Mutating a nanobody against a bacterial ferredoxin subunit

The target was the ferredoxin subunit of nitrite reductase and ring-hydroxylating dioxygenase from Acidobacteriota.

Target sequence: MIVKLCDAKDLPAAGELKSFRGGKDFEICITPSQEGAGKLLAFDNRCPHQHAPLSAGHMDGCRVVCPYHAWSWDVTTGKSDNAADPDLPRYEVRQYGDEVFIQLPGSAG

Starting nanobody, numbered sequentially along the chain: QVQLVESGGGLVQAGDSLRLSCAASGRTSSNDAMGWFRQALGKEREFVAVIRRKGGPTYYTDSVKGRFTISRDNAKNTVYLQMNSLKPEDTAVYYCARLPPKGVEILDDEDDYDYWGQGTQVTVSS

Predicted complex (target, then binder):
């Protein structure tokens, strides 16, 4: 599924989190990479633990911290700090001029 | 109102090339996304390719990547689909469609497109 997600002017600042709808079935959390070069990181806004909105949490370095139970995931790899936890789904996101595009898993027919 | 007219379809042999054209008229914008879809006999219409404004991103369904190229000429309000290395599986009616700028746009979902051409037949014989 190929989605124009938002305008670039609507993006959060580096180190901030903001959610966007990716169609009917997706809520996407975006954060600009603190490593510069205008890179964007995109992941599922639902905490893998109990679906808390990750956009209501905060960034600690490269980790997003869930607001409910303070579980965290590395947004560059999707890995939890606890190996038994599910991975955080991540998506390919790109900015073209003043528009932001994301590739999401398709709805099977 | 927007009107889309496809042309350039025909009967060709496997391995041949064709270029489809989609002429747009009416209330169009260079910021519209323009897509190609196709429908083979007895199948549902499927996404083929999409282009945002000139110089913007292009996307393709996997079965046509590397063979098909979408492009647009905003001065002529025309979108092109260059189809190389055609296969019998590419046989279908090809439709041009327009997706106007809006908040969230799903570029490969036909339900997001508001205006459609009548289609042009492409037949690839083996």
């Amino acid at each position: 599924m190929i989605v124009k997600l938002c305008d670039a002017k609507d993006l959060p600042a580096a180190g901030e989190l903001k959610s966007f709808r990716g169609g009917k079935d997706f809520e996407i959390c975006i954060t600009p990479s603190q490593e510069g070069a205008g890179k964007l990181l995109a992941f599922d806004n639902r905490c893998p633990h109990q679906h808390a909105p990750l956009s209501a949490g905060h960034m600690d370095g490269c980790r997003v911290v869930c607001p409910y139970h303070a579980w965290s995931w590395d947004v560059t790899t999707g890995k939890s700090d606890n190996a038994a936890d599910p991975d955080l789904p991540r998506y390919e996101v790109r900015q073209y001029g003043d528009e932001v595009f994301i590739q999401l898993p398709g709805s099977a027919g | 109102q927007v009107q889309l007219v496809e042309s350039g379809g025909g009967l060709v042999q496997a391995g041949d090339s064709l270029r489809l054209s989609c002429a747009a008229s009416g209330r169009t914008s260079s910021n519209d996304a323009m897509g190609w879809f196709r429908q083979a006999l007895g199948k549902e219409r499927e996404f083929v390719a999409v282009i945002r404004r000139k110089g913007g991103p292009t996307y393709y369904t996997d079965s046509v990547k590397g063979r098909f190229t979408i492009s647009r000429d905003n001065a002529k309000n025309t979108v092109y689909l260059q189809m190389n290395s055609l296969k019998p599986e590419d046989t279908a009616v090809y439709y041009c469609a327009r997706l106007p700028p809006k908040g969230v746009e799903i570029l490969d979902d036909e339900d997001d497109y508001d205006y459609w051409g009548q289609g042009t037949q492409v037949t690839v014989s083996s």

All structures and effects here were computed, and none was confirmed by experiment.

The first candidate combined p.Pro57Tyr in CDR2 with p.Glu105Gly in CDR3. Pro57 had rested against target Tyr96 and Phe101, and Glu105 had formed a backbone hydrogen bond with target Lys4. This binder was predicted to bind far less avidly than the starting design, which remained the running best. No reliable complex emerged, perhaps because both mutations loosened the loops.

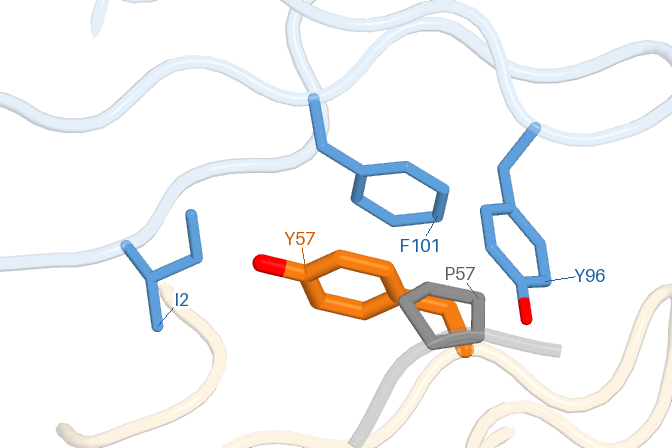
Binder p.Pro57Tyr beside target Ile2, Tyr96 and Phe101, with the old side chain gray, the new one orange and target residues blue. Dashes in these pictures mark polar contacts in a single prediction; some don't hold up in repeat predictions, and the text doesn't count them.

Next came p.Arg53Val, p.Leu107Phe and p.Asp108Tyr. Arg53 had formed salt bridges with target Asp98 and Glu99, while Leu107 and Asp108 had hydrogen-bonded to the backbone of target Ile2. The modelled interaction was much weaker than that of the running best. Its placement was uncertain, and the aromatic rings may have crowded the target's first strand.

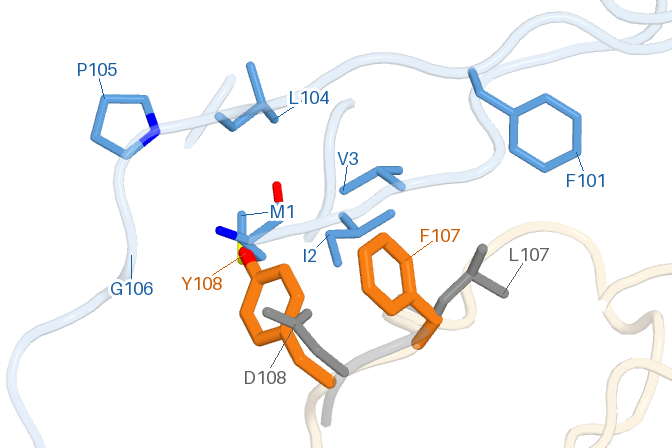
Binder p.Leu107Phe and p.Asp108Tyr overlaid on the earlier pose, near target Met1, Ile2, Val3 and Phe101.

The third candidate carried p.Arg52Tyr, p.Pro101Leu and p.Asp114His. Of the old residues, only Arg52 had steadily touched the target, pairing with its Glu99 and leaning on its Phe101. On a quick pass, the set seemed to hurt predicted binding badly. With no dependable structure, the cause stayed unclear.

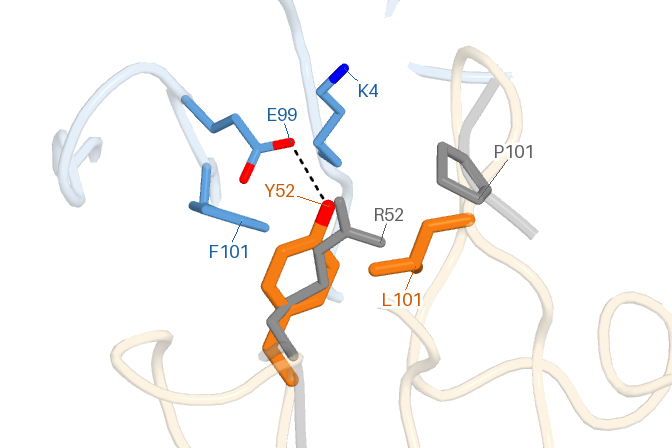
Binder p.Arg52Tyr and p.Pro101Leu with target Lys4, Glu99 and Phe101.

In CDR3, p.Gly103Ala, p.Val104Gln and p.Asp108Ser were tried together. Gly103 and Val104 had grazed target Lys4 and Leu5, and Asp108 had lain against target Met1 and Ile2. With these mutations, computed binding went sharply down. The binder found no settled position, possibly because serine could not replace the aspartate's hold.

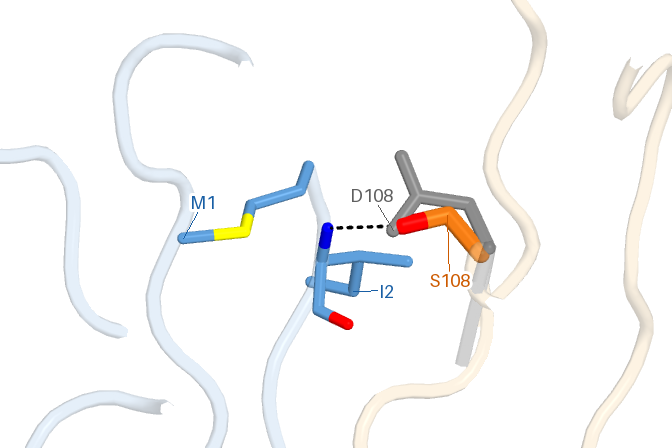
Binder p.Asp108Ser beside target Met1 and Ile2.

The pair p.Asp112Glu and p.Asp114His altered CDR3 residues that had no lasting target contact. In predicted binding, it left the binder on par with the running best and was not kept. The new residues also stayed clear of the target, which probably explained the tolerance.

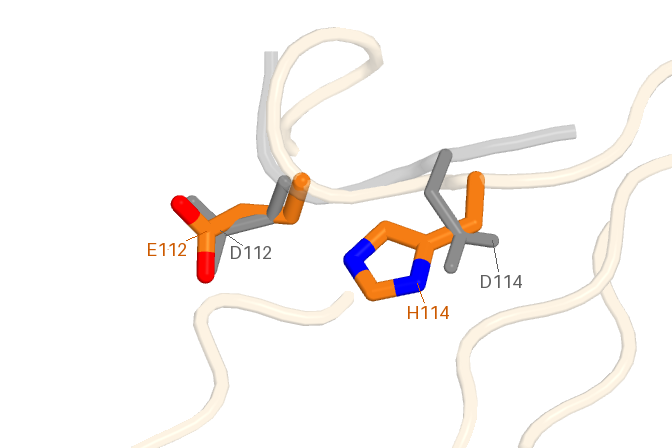
Binder p.Asp112Glu and p.Asp114His, with no target residue near enough to draw.

The following candidate joined p.Arg52His, at the contact with target Glu99 and Phe101, to p.Glu110Pro, away from the interface. Compared with the running best, it was predicted to enhance affinity, and both mutations were carried forward. His52 still touched Phe101, and binder Gly103 gained a backbone hydrogen bond to target Lys4. The salt bridges from binder 52 to Glu99 and binder Arg53 to target Asp98 vanished, so they were apparently dispensable. A smaller residue at 52 or a stiffer CDR3 could have helped.

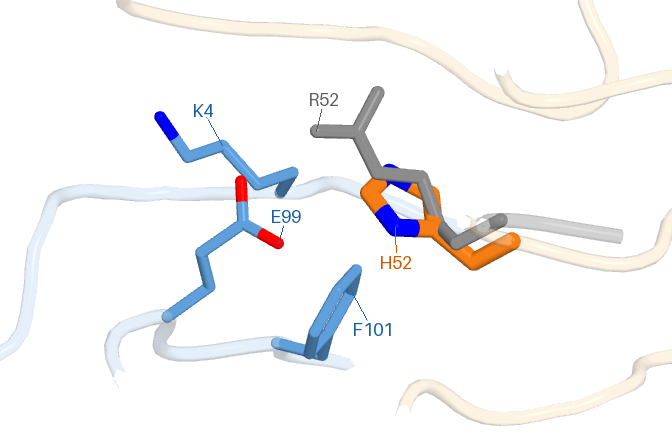
Binder p.Arg52His with target Lys4, Glu99 and Phe101.

Then p.Pro57Tyr returned, with p.Gly103Met and p.Val104Glu. Pro57 had met target Tyr96 and Phe101, Gly103 had bonded to target Lys4, and Val104 had skimmed the surface nearby. This binder was expected to bind far less avidly than the running best. No trustworthy arrangement appeared. Losing the proline or glycine may have distorted a loop.

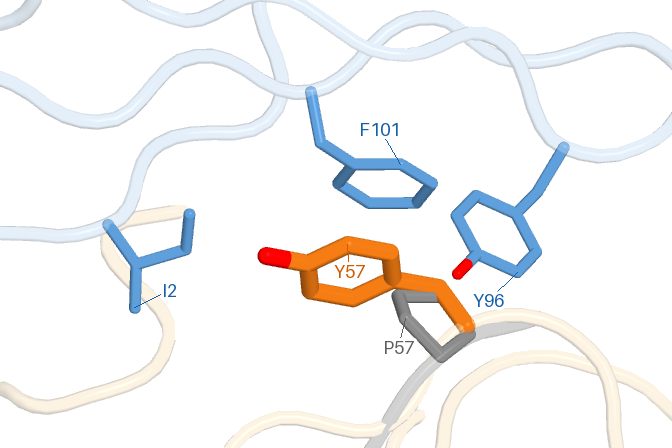
Binder p.Pro57Tyr near target Ile2, Tyr96 and Phe101.

Another candidate combined p.Arg53Phe, p.Val104Ala and p.Asp108Glu. Arg53 had still paired with target Glu99, Val104 had brushed target Val3 to Leu5, and Asp108 had bonded to target Ile2. Its computed interaction was far weaker than that of the running best. The complex was poorly defined, though glutamate's extra length might have spoiled the bond to Ile2.

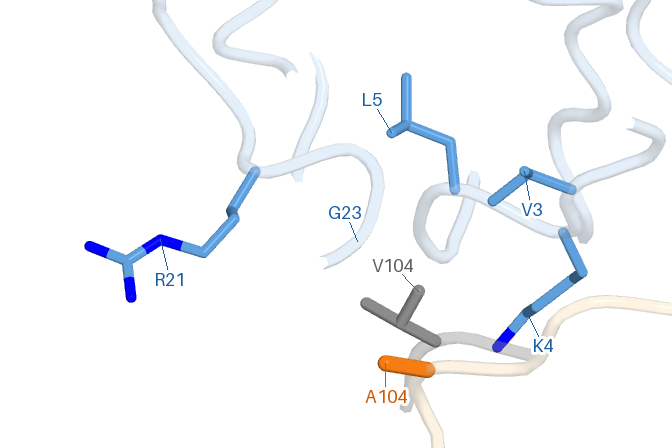
Binder p.Val104Ala overlaid on the earlier pose, near target Val3, Lys4, Leu5, Arg21 and Gly23.

The mutations p.Gly55Asn and p.Ile106Glu replaced a CDR2 glycine with no regular contact and an isoleucine that had nestled against target Met1. At a glance, they seemed to hurt predicted binding. Asn55 stayed off the target, and Glu106 only skirted target Met1 to Val3, Gly23 and Lys24. A charge was probably a poor substitute for hydrophobic packing.

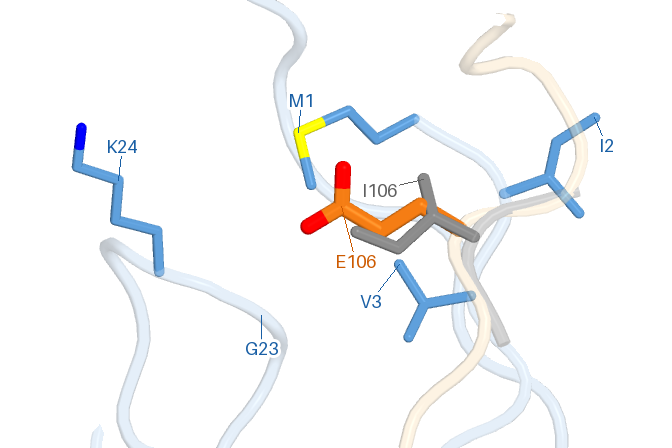
Binder p.Ile106Glu with target Met1, Ile2, Val3, Gly23 and Lys24.

CDR2 then received p.His52Gly, p.Arg53Tyr and p.Lys54Leu. His52 had touched target Phe101, Arg53 had paired with target Glu99, and Lys54 had held no steady partner. Modelled binding went up, and this candidate became the running best. Tyr53 hydrogen-bonded to target Asp98 and lay against it and Glu99, while Leu54 covered target Tyr96 and Gly97. Binder Pro57 reached target Arg94, although Gly52 made no contact and binder Gly103 lost its bond to target Lys4. Covering this target loop plausibly mattered more than matching its charge, but no mutation was tested alone.

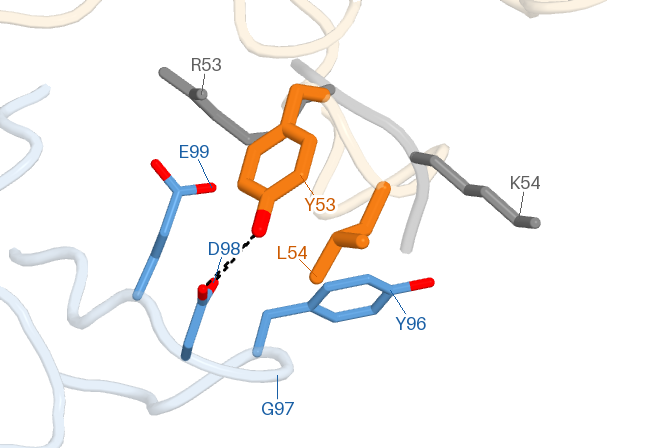
Binder p.Arg53Tyr and p.Lys54Leu with target Tyr96, Gly97, Asp98 and Glu99.

Next were p.Leu54Asp and p.Gly56Lys. Leu54 had covered target Tyr96 and Gly97, and Gly56 had just reached Tyr96. In predicted binding, the pair made the binder far inferior to the running best. No credible complex formed. Aspartate may have both lost the packing and repelled target Asp98.

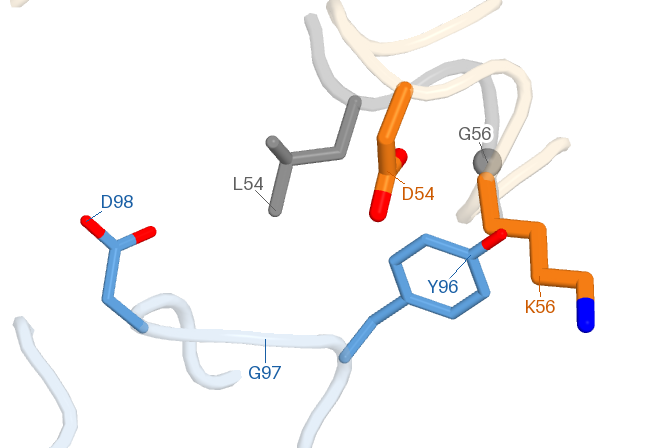
Binder p.Leu54Asp and p.Gly56Lys overlaid on the earlier pose, near target Tyr96, Gly97 and Asp98.

The pair p.Ile106Phe and p.Asp108Lys changed residues that had pressed on target Met1, with Ile106 also meeting target Val3 and Asp108 target Ile2. Compared with the running best, it was predicted to reduce affinity greatly. The binder could not be placed reliably. Added bulk or reversed charge beside the target's amino terminus might have been responsible.

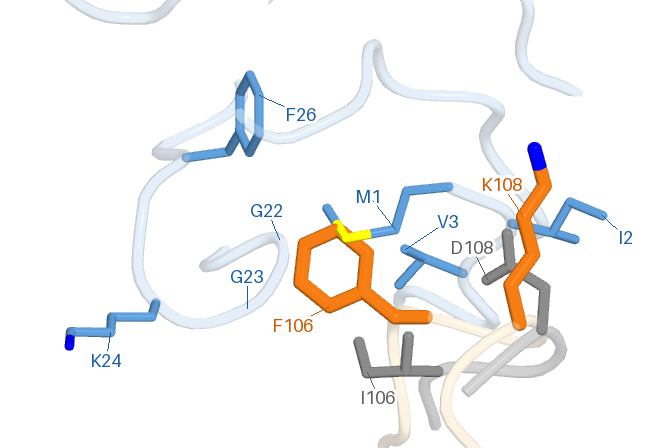
Binder p.Ile106Phe and p.Asp108Lys overlaid on the earlier pose, near target Met1, Ile2, Val3 and Phe26.

A further candidate carried p.Leu54Ser and p.Gly56Ile, both at residues that had faced target Tyr96, plus the peripheral p.Asp114His. It was expected to bind far less avidly than the running best. Ser54 lost hold of the target, and Ile56 merely grazed Tyr96. Binder Tyr53, Pro57 and Tyr59 lost their packing against target Asp98, Arg94 and Phe101, respectively. Since p.Asp114His had been tolerated earlier, the CDR2 mutations were the likelier cause.

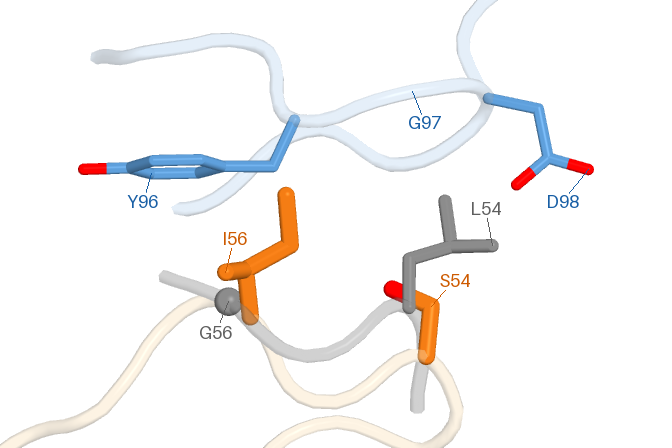
Binder p.Leu54Ser and p.Gly56Ile with target Tyr96, Gly97 and Asp98.

Then came p.Tyr59Trp, p.Ile106Phe and p.Asp108Phe. Tyr59 had lain across target Ile2, Phe101 and Gln103, and the other two had flanked target Met1. The modelled interaction was much weaker than that of the running best. No convincing fit was found, suggesting too little room for the larger rings together.

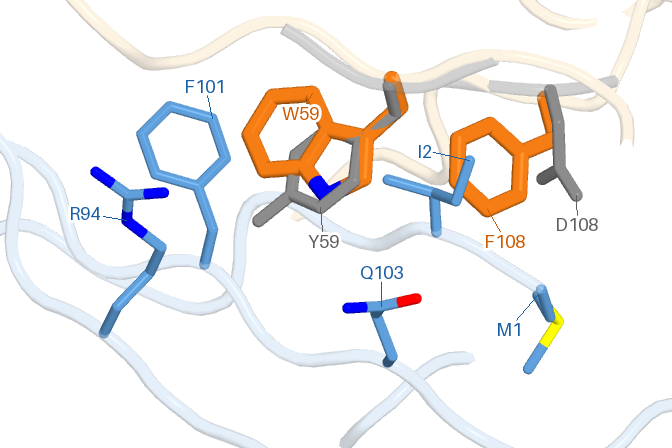
Binder p.Tyr59Trp and p.Asp108Phe overlaid on the earlier pose, near target Met1, Ile2, Arg94, Phe101 and Gln103.

The mutations p.Leu107Thr and p.Asp108Glu changed neighbours that had both gripped target Ile2, with Leu107 also touching target Phe101. On a quick pass, they seemed to hurt predicted binding severely. The geometry was unresolved, but threonine probably offered too little hydrophobic surface, and glutamate may have been too long.

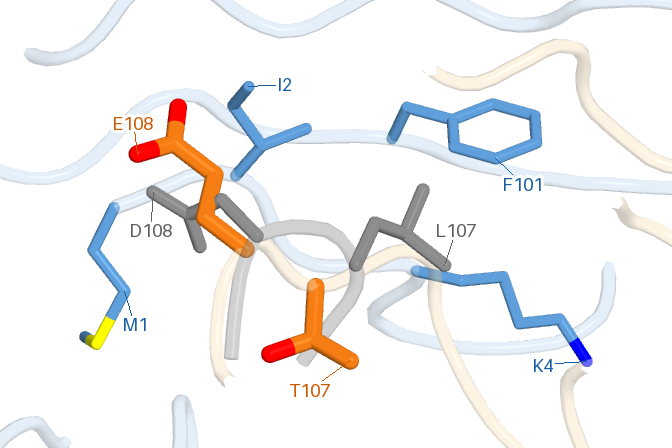
Binder p.Leu107Thr and p.Asp108Glu overlaid on the earlier pose, near target Met1, Ile2, Lys4 and Phe101.

The pair p.Tyr53Lys and p.Leu54His replaced the residues that had covered target Tyr96 to Glu99. With it, computed binding went down. Lys53 touched target Glu99 without a salt bridge, His54 leaned on target Tyr96 and hydrogen-bonded to target Asp98, and binder Leu107 gained contact with target Val3 and Lys4. These apparently did not make up for the lost tyrosine and leucine packing.

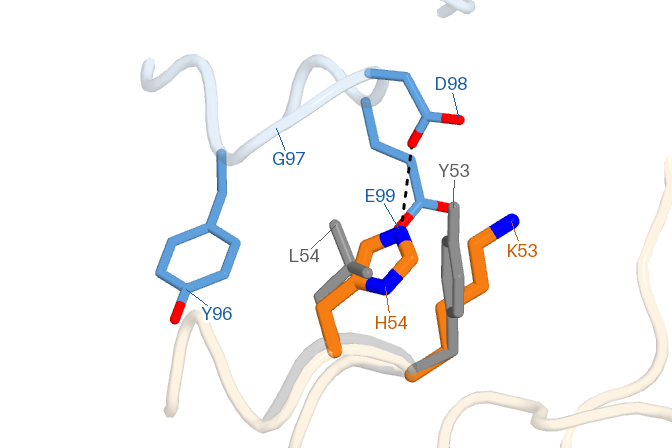
Binder p.Tyr53Lys and p.Leu54His with target Tyr96, Gly97, Asp98 and Glu99.

The best design overall carried p.Arg52Gly, p.Arg53Tyr, p.Lys54Leu and p.Glu110Pro. It was predicted to bind far better than the start, with moderate confidence in its interface.

Final sequence: QVQLVESGGGLVQAGDSLRLSCAASGRTSSNDAMGWFRQALGKEREFVAVIGYLGGPTYYTDSVKGRFTISRDNAKNTVYLQMNSLKPEDTAVYYCARLPPKGVEILDDPDDYDYWGQGTQVTVSS

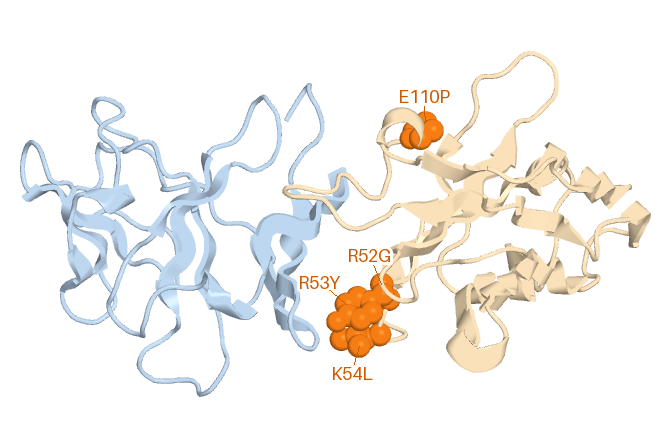
The final complex, with the target pale blue, the binder pale orange and side chains that differ from the start as orange spheres.

The predictions favored a binder that ran CDR3 along the target's first strand, with backbone hydrogen bonds from Glu105 to target Lys4 and from Leu107 to target Ile2. They favored moderately sized hydrophobic residues at binder 106 and 107 and aspartate at 108, where every replacement fared badly, though always alongside other mutations. Binder Phe47, Pro57 and Tyr59 completed the packing around target Ile2 and Phe101.

Against target Tyr96 to Glu99, the predictions favored a small residue at binder 52, tyrosine at 53 and leucine at 54 over the original basic residues. The changes to avoid, judged from combined mutations, were small polar or acidic residues at 54, charge at 106, larger rings at 57, 59 and 106 to 108, and loss of the glycines at 56 and 103.